# Fitting a minibinder to an IS200-like transposase

The surface this binder covers is a helix bearing tryptophans and charged side chains, together with the loops beside it. It belongs to an IS200-like transposase from Cytophagales, and the sequence shown may be a single domain of that protein.

Target sequence: MGRKYAIRDQLSAHSVTFTIVNWIDIFIRDIYKEVILSSLKHCQENKHLQVHAYCIMTSHIHLILSVSEGELSDVIRDFKSFTSRQIKEILQDKTNPESRREWLLWMFERAGKKNKRNQDYQFWQQHNHPIELSTNEMIDQRLEYLPDPAGGYTLQPSRGRVCI

Starting binder, 63 residues: EDEEDEVMQEMMMRVNRVLNKYGTISYSEFEAIGEELGIDEDNYEEYEEIKEFLLKGGYMKKQ

Structure prediction before any mutation:
Amino acid sequence: MGRKYAIRDQLSAHSVTFTIVNWIDIFIRDIYKEVILSSLKHCQENKHLQVHAYCIMTSHIHLILSVSEGELSDVIRDFKSFTSRQIKEILQDKTNPESRREWLLWMFERAGKKNKRNQDYQFWQQHNHPIELSTNEMIDQRLEYLPDPAGGYTLQPSRGRVCI
Amino acid sequence: EDEEDEVMQEMMMRVNRVLNKYGTISYSEFEAIGEELGIDEDNYEEYEEIKEFLLKGGYMKKQ
Repeated sequence: MGRKYAIRDQLSAHSVTFTIVNWIDIFIRDIYKEVILSSLKHCQENKHLQVHAYCIMTSHIHLILSVSEGELSDVIRDFKSFTSRQIKEILQDKTNPESRREWLLWMFERAGKKNKRNQDYQFWQQHNHPIELSTNEMIDQRLEYLPDPAGGYTLQPSRGRVCI
Repeated sequence: EDEEDEVMQEMMMRVNRVLNKYGTISYSEFEAIGEELGIDEDNYEEYEEIKEFLLKGGYMKKQ
């Protein structure tokens, strides 16, 4: 069984894609996008994360990431765990005017219960679809092929891209 | 990470898009989506589970 989903060289840059279970369009509202952005900033400040590009689509996000030390896979696990929990809390917060609240929570709860790991809730699909980018040329080629979501892109000084 | 049932994944995507746009989905539209996607014995239980949730939650009304 081939393992194309594992990060092997933890210090190389990787292109990854995190997809919401059932391709649910959660990121049509800025409140959920802000969770992604604040969590990326946190990981940059506290977990040695380097964000070369990010693109938030309605049902998934594309990132080009590396770490200056440690293991990228650990930072990715922490990022997915934290963002999953934060979005659940925002959905549960009745001051958030979300007409799909009960439907969304039910769908994520249902996805978690179907998982063999006996979870009560699952927001992200488990696979990250990593592509190792071991050269600057590969990074530049991957940046060229990132999707162009509605609302356009803004590159950050460190090659970051944001979809609004 | 279960992508084995593409029919039900597509069903959920279409229902979610209607709810994003309108806040509700009609009974006839829900059934039309299921008929178009070919809901059968292999996914009927999940299809009915979703229908029941939408009805009880007020996202869908019987005609």

At the outset, binder helix 1 lies against target N22, W23, I28, R100, W103 and M107. Binder helix 3 and the loop after it meet target S99, E102, W103, W106, R110 and K114. All structures and binding outcomes here are computed, and none has been checked by experiment.

Each variant is made from, and compared with, the current lead, meaning the best design so far.

## Variant 1

Q: What follows from mutating E to K at position 1, the binder's N-terminus?

A: Predicted affinity is essentially unchanged. Neither side chain makes a lasting contact with the target, which probably explains why reversing the charge matters so little. The starting design remains the current lead.

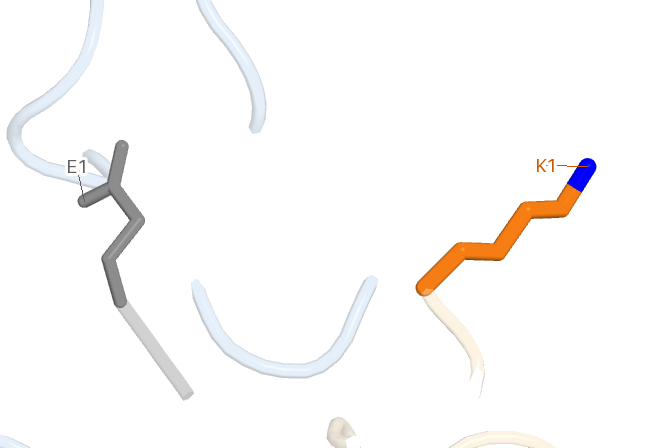
E to K at position 1, with the old binder overlaid on the new pose, the old side chain gray and the new one orange; target residues, blue in close-ups, are too distant to appear. Dashes in these pictures mark polar contacts in a single prediction; some don't hold up in repeat predictions, and the text doesn't count them.

## Variant 2

Q: How does E to D at position 46, in helix 3, affect the binder?

A: This variant is predicted to bind more tightly and becomes the current lead. Binder D46 keeps the salt bridges to target R110 and K114, though it gives up the packing that E46 had against R110. Elsewhere, binder E4 gains a salt bridge to target R110. The shorter acid may leave room for E4 to share that arginine.

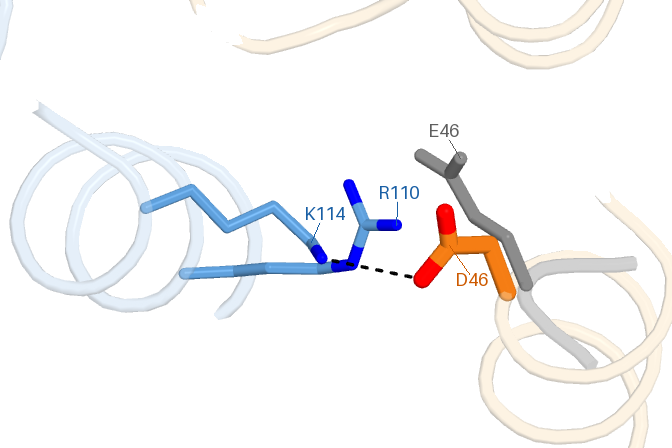
E to D at position 46, with target R110 and K114.

## Variant 3

Q: What happens with E to W at position 49, also in helix 3?

A: Predicted affinity falls sharply, and the mutation is dropped. Binder E49 rests against target W106 and pairs with target R110, whereas the variant cannot be placed reliably on the target. Lost charge and added bulk are both plausible causes.

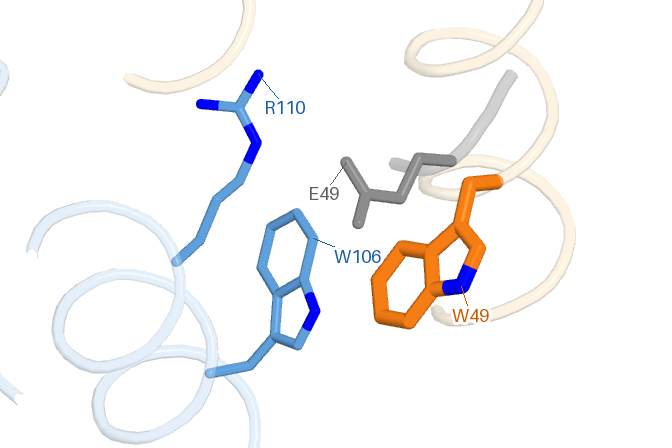
E to W at position 49, with target W106 and R110.

## Variant 4

Q: Two loop mutations come together, D to P at position 2 and Y to R at position 59. How do they fare?

A: The pair is expected to reduce affinity and is not kept. Position 2 has no stable target contact before or after. Binder Y59 packs against target E102 and W103, and hydrogen-bonds to E102 and to the backbone of target S99 and W103. Arginine retains only the bond to S99. Losing the ring is the likelier cause, although the proline's effect is not isolated.

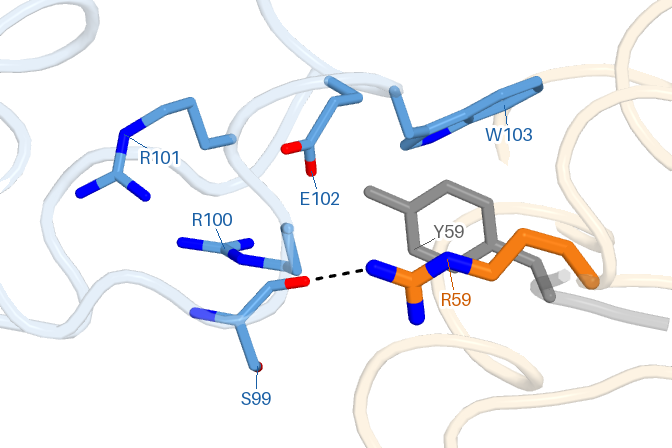
Y to R at position 59, with target S99, R100, R101, E102 and W103.

## Variant 5

Q: In helix 1, what comes of Q to F at position 9 with R to V at position 17?

A: The variant is predicted to bind far more weakly, so the current lead stands. There, binder Q9 only grazes target N22 and W23, while binder R17 forms a salt bridge with target D25. Valine cannot supply that charge and suits helices less well, but without a dependable model of the new complex, neither mutation can be singled out.

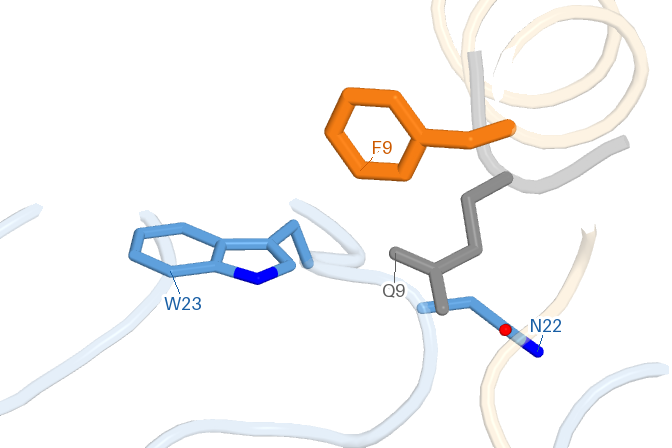
Q to F at position 9, with target N22 and W23.

## Variant 6

Q: What does L to E at position 54 do in helix 3?

A: It is predicted to diminish binding greatly and is discarded. Binder L54 sits against target W103, and with glutamate no convincing bound arrangement emerges. A carboxylate is probably costly in this nonpolar setting.

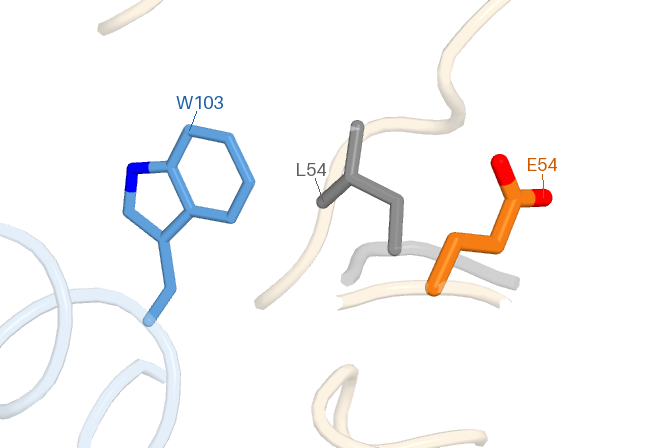
L to E at position 54, with target W103.

## Variant 7

Q: And what about L to S at position 54?

A: Predicted affinity falls, though less steeply, and leucine stays. The small serine only brushes target W103. Together, the two substitutions suggest that this site needs hydrophobic bulk and tolerates a charge even less than a gap.

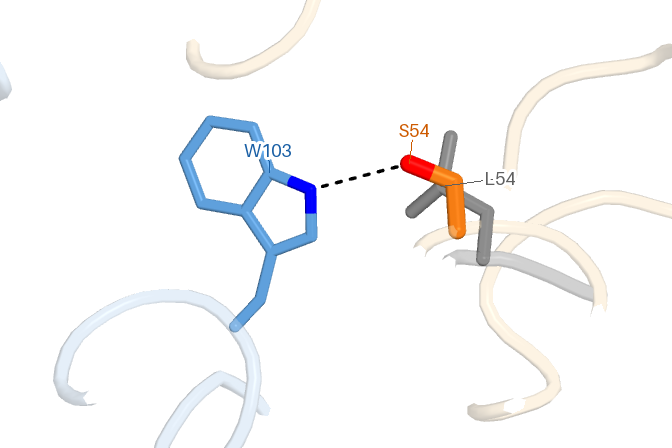
L to S at position 54, with target W103.

## Variant 8

Q: How does the binder respond to D to L at position 2 plus E to Q at position 4, in its N-terminal loop?

A: The result is inferior by the score and is set aside. Position 2 still has no lasting target contact. Neutral Q4 loses the binder's E4 salt bridge to target R110, while binder N16 gains a hydrogen bond to target D25. The lost charge pair may outweigh that gain, but the leucine could also contribute.

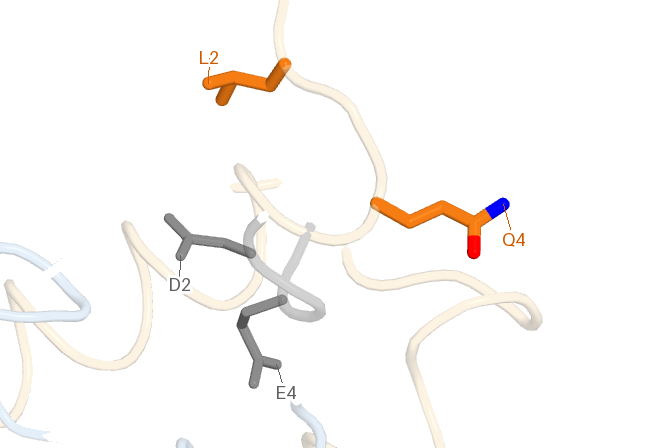
D to L at position 2 and E to Q at position 4, with the old binder overlaid on the new pose and no target residue near enough to draw.

## Variant 9

Q: What results from M to D at position 12, in helix 1, with Y to W at position 59, in the C-terminal loop?

A: These mutations are expected to reduce affinity severely, and neither is retained. Binder M12 lies against target N22 and M107, where aspartate would replace a flexible nonpolar chain with a short charged one. Tryptophan is larger than binder Y59 and lacks its hydrogen-bonding hydroxyl. Either change could be responsible, as the variant's position on the target is uncertain.

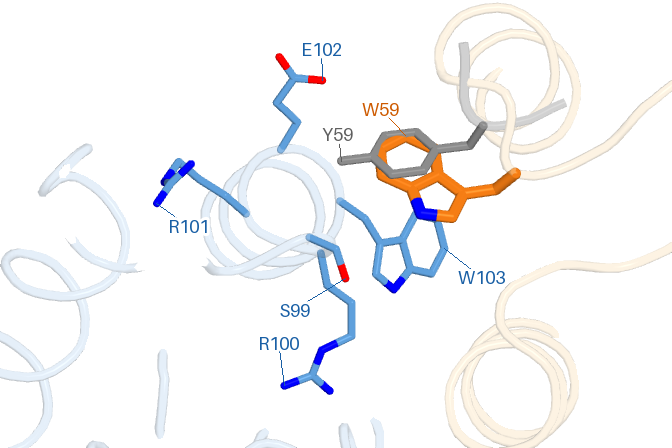
Y to W at position 59, with target S99, R100, R101, E102 and W103.

## Variant 10

Q: F to Y at position 53 adds a hydroxyl in helix 3. What is the effect?

A: The variant is predicted to bind more weakly, so phenylalanine remains. Both rings pack against target E102, W103 and W106, and tyrosine adds a hydrogen bond to the E102 backbone. The contacts do not explain the decline, although burying a hydroxyl may cost more than its bond returns.

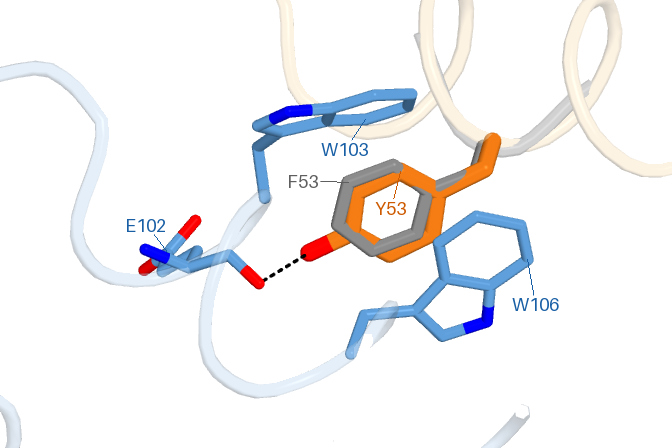
F to Y at position 53, with target E102, W103 and W106.

## Variant 11

Q: What happens when E to D at position 49 shortens another acid in helix 3?

A: This mutation is predicted to diminish binding and is left behind. Binder D49 still touches target W106 but loses the salt bridge to target R110. Since tryptophan also fares poorly here, the position appears to need both negative charge and glutamate's reach.

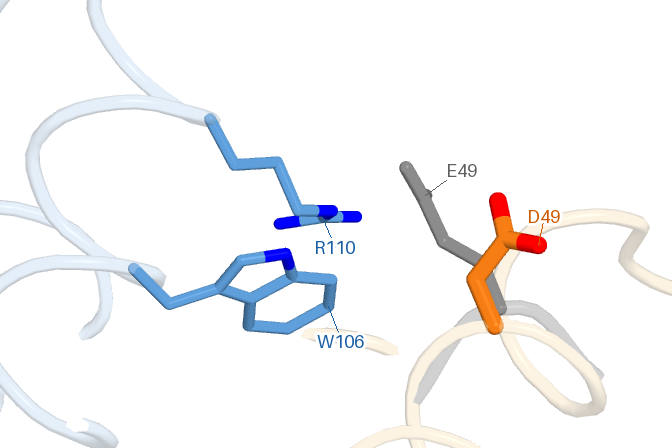
E to D at position 49, with target W106 and R110.

## Variant 12

Q: What comes of E to G at position 3, in the N-terminal loop, with N to D at position 16, in helix 1?

A: Predicted affinity rises sharply, and both mutations join D46 in the current lead. Binder E3 has no stable target contact, but G3 makes a backbone-to-backbone hydrogen bond with target K114, perhaps through glycine's flexibility.

Binder D16 preserves asparagine's packing against target I24 and its hydrogen bond to target W103. It adds packing against W103 and a salt bridge to target R100, supplying a complementary charge in nearly the same shape. Nearby, binder M12 now reaches target W103, while binder N20 loses its contact with target I28 and its hydrogen bond to target R100. Both mutations gain contacts, so the credit cannot be divided.

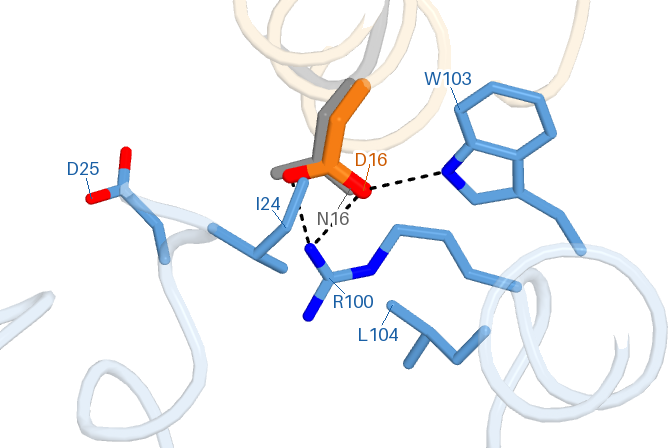
N to D at position 16, with target I24, D25, R100, W103 and L104.

## Variant 13

Q: How do D to W at position 16 and R to N at position 17, neighbours in helix 1, fare together?

A: The variant is far inferior by the score and is not carried forward. Binder W16 lies against target I24, R100, W103 and L104, but without aspartate's salt bridge or hydrogen bond. Binder N17 only skims target D25, with which R17 pairs. Target W103 also loses its contact with binder M12 and its backbone hydrogen bond to binder Y59. Extra bulk seems a poor trade for matched polar contacts, though either mutation may dominate.

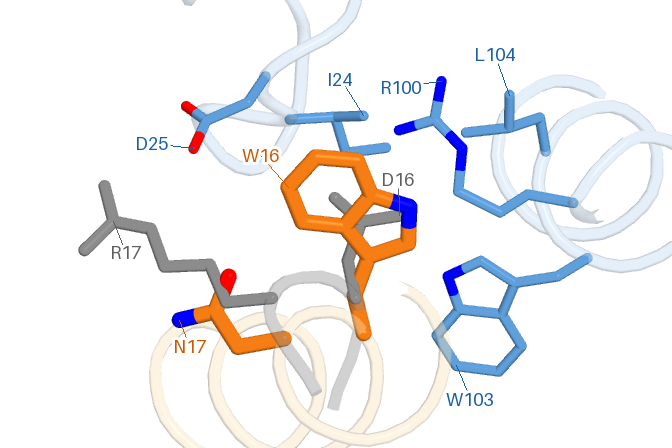
D to W at position 16 and R to N at position 17, with target I24, D25, R100, W103 and L104.

## Variant 14

Q: Back at the N-terminus, what does E to D at position 1 do?

A: Predicted affinity holds about level, and the current lead is unchanged. Binder E1 now grazes target Q126, while D1 has no persistent partner. As with lysine earlier, the side chain here seems to matter little.

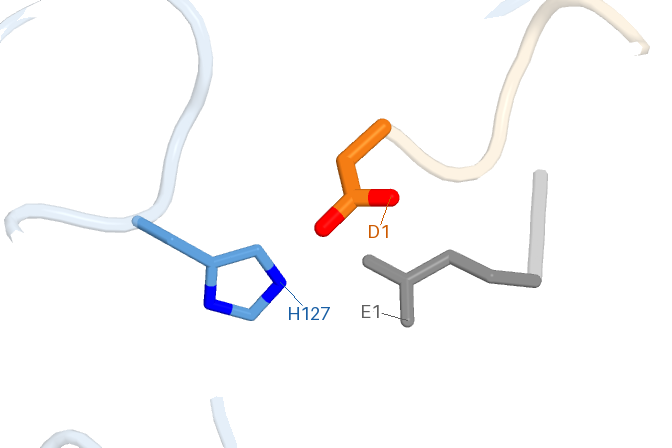
E to D at position 1, with the old binder overlaid on the new pose and target H127 drawn.

## Variant 15

Q: What follows from V to F at position 15 with D to R at position 16, in helix 1?

A: The variant is predicted to bind much more weakly and is rejected. Binder V15 and D16 both touch target W103, and their replacements yield no trustworthy complex. Phenylalanine may crowd that tryptophan, and arginine would put a positive charge beside target R100. These possibilities are not tested separately.

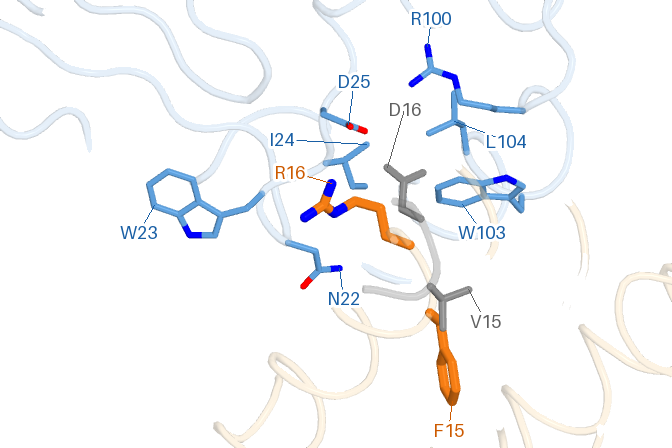
V to F at position 15 and D to R at position 16, with target residues including I24, D25, R100 and W103.

## Variant 16

Q: N to L at position 20 makes helix 1 more hydrophobic. What is the outcome?

A: Binding is expected to stay about the same, so asparagine is kept. Binder L20 maintains the packing against target R100 and adds contact with target I28. An additional contact need not bring a predicted gain.

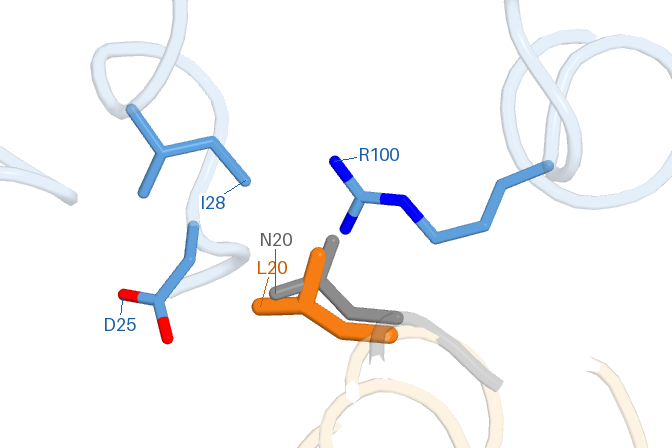
N to L at position 20, with target D25, I28 and R100.

## Variant 17

Q: What is the effect of D to Q at position 2, in the N-terminal loop?

A: The two designs are comparable by the score, and the current lead stays. In that lead, binder D2 rests against target K116 and forms a salt bridge with it. Glutamine loses these contacts, and binder D46 stops packing against target R110. The contacts alone would suggest a decline, but a salt bridge on a flexible terminus may be worth little.

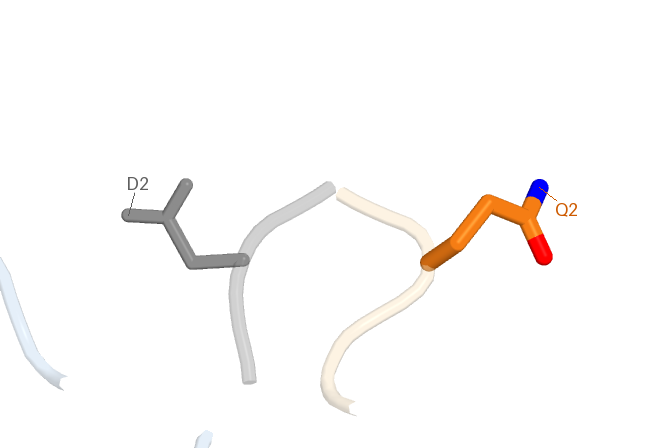
D to Q at position 2, with the old binder overlaid on the new pose and no target residue near enough to draw.

## Variant 18

Q: What happens with M to V at position 13, in helix 1, and E to F at position 49, in helix 3?

A: Predicted affinity falls steeply, and neither mutation is adopted. Binder M13 lies against target W23, which the shorter valine may not reach. Phenylalanine cannot reproduce the salt bridge from binder E49 to target R110. That fits the other results at position 49, but the complex is too uncertain to inspect, and valine may share the blame.

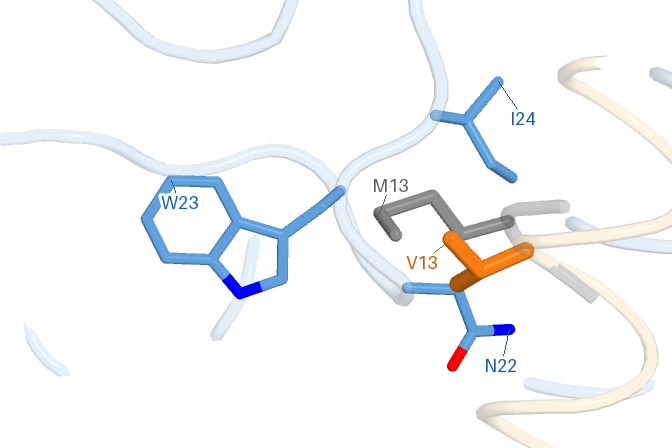
M to V at position 13, with target N22, W23 and I24.

## What this target wants from a binder

The best design overall is variant 12, which is predicted to bind far more tightly than the start. It carries E to G at position 3, N to D at position 16 and E to D at position 46.

Final sequence: EDGEDEVMQEMMMRVDRVLNKYGTISYSEFEAIGEELGIDEDNYEDYEEIKEFLLKGGYMKKQ

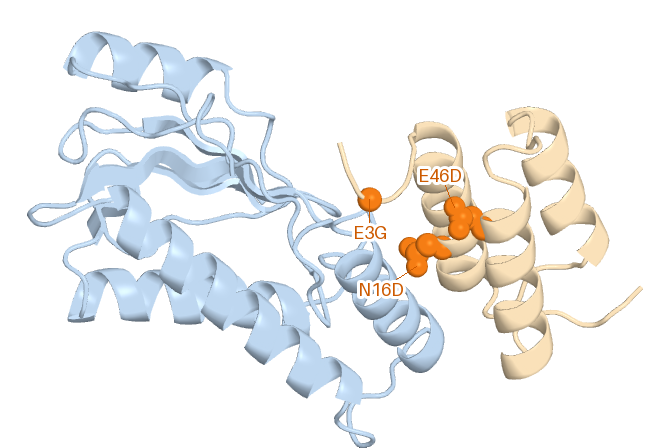
The whole final complex, with the target pale blue, the binder pale orange and the side chains that differ from the start as orange spheres.

The predictions favor a hydrophobic cradle around target W103, built from binder M12, V15, L19, I50, F53, L54 and Y59. Binder I50 and F53 also cover target W106, and binder M13 covers target W23. Single mutations support leucine at position 54 and phenylalanine at 53. The case for a hydrogen-bonding tyrosine at 59 rests on paired mutations.

Around that core, they favor complementary charges of suitable length: binder D16 for target R100, binder R17 for target D25, binder E4 and E49 for target R110, and binder D46 for target R110 and K114. Glycine at position 3 is favored in combination with D16, while positions 1, 2 and 20 tolerate the single mutations tried.

The predictions argue against polar groups in the cradle at positions 53 and 54, and against shortening or removing the acid at 49. Less directly, they also disfavor a bulky or positive side chain at position 16.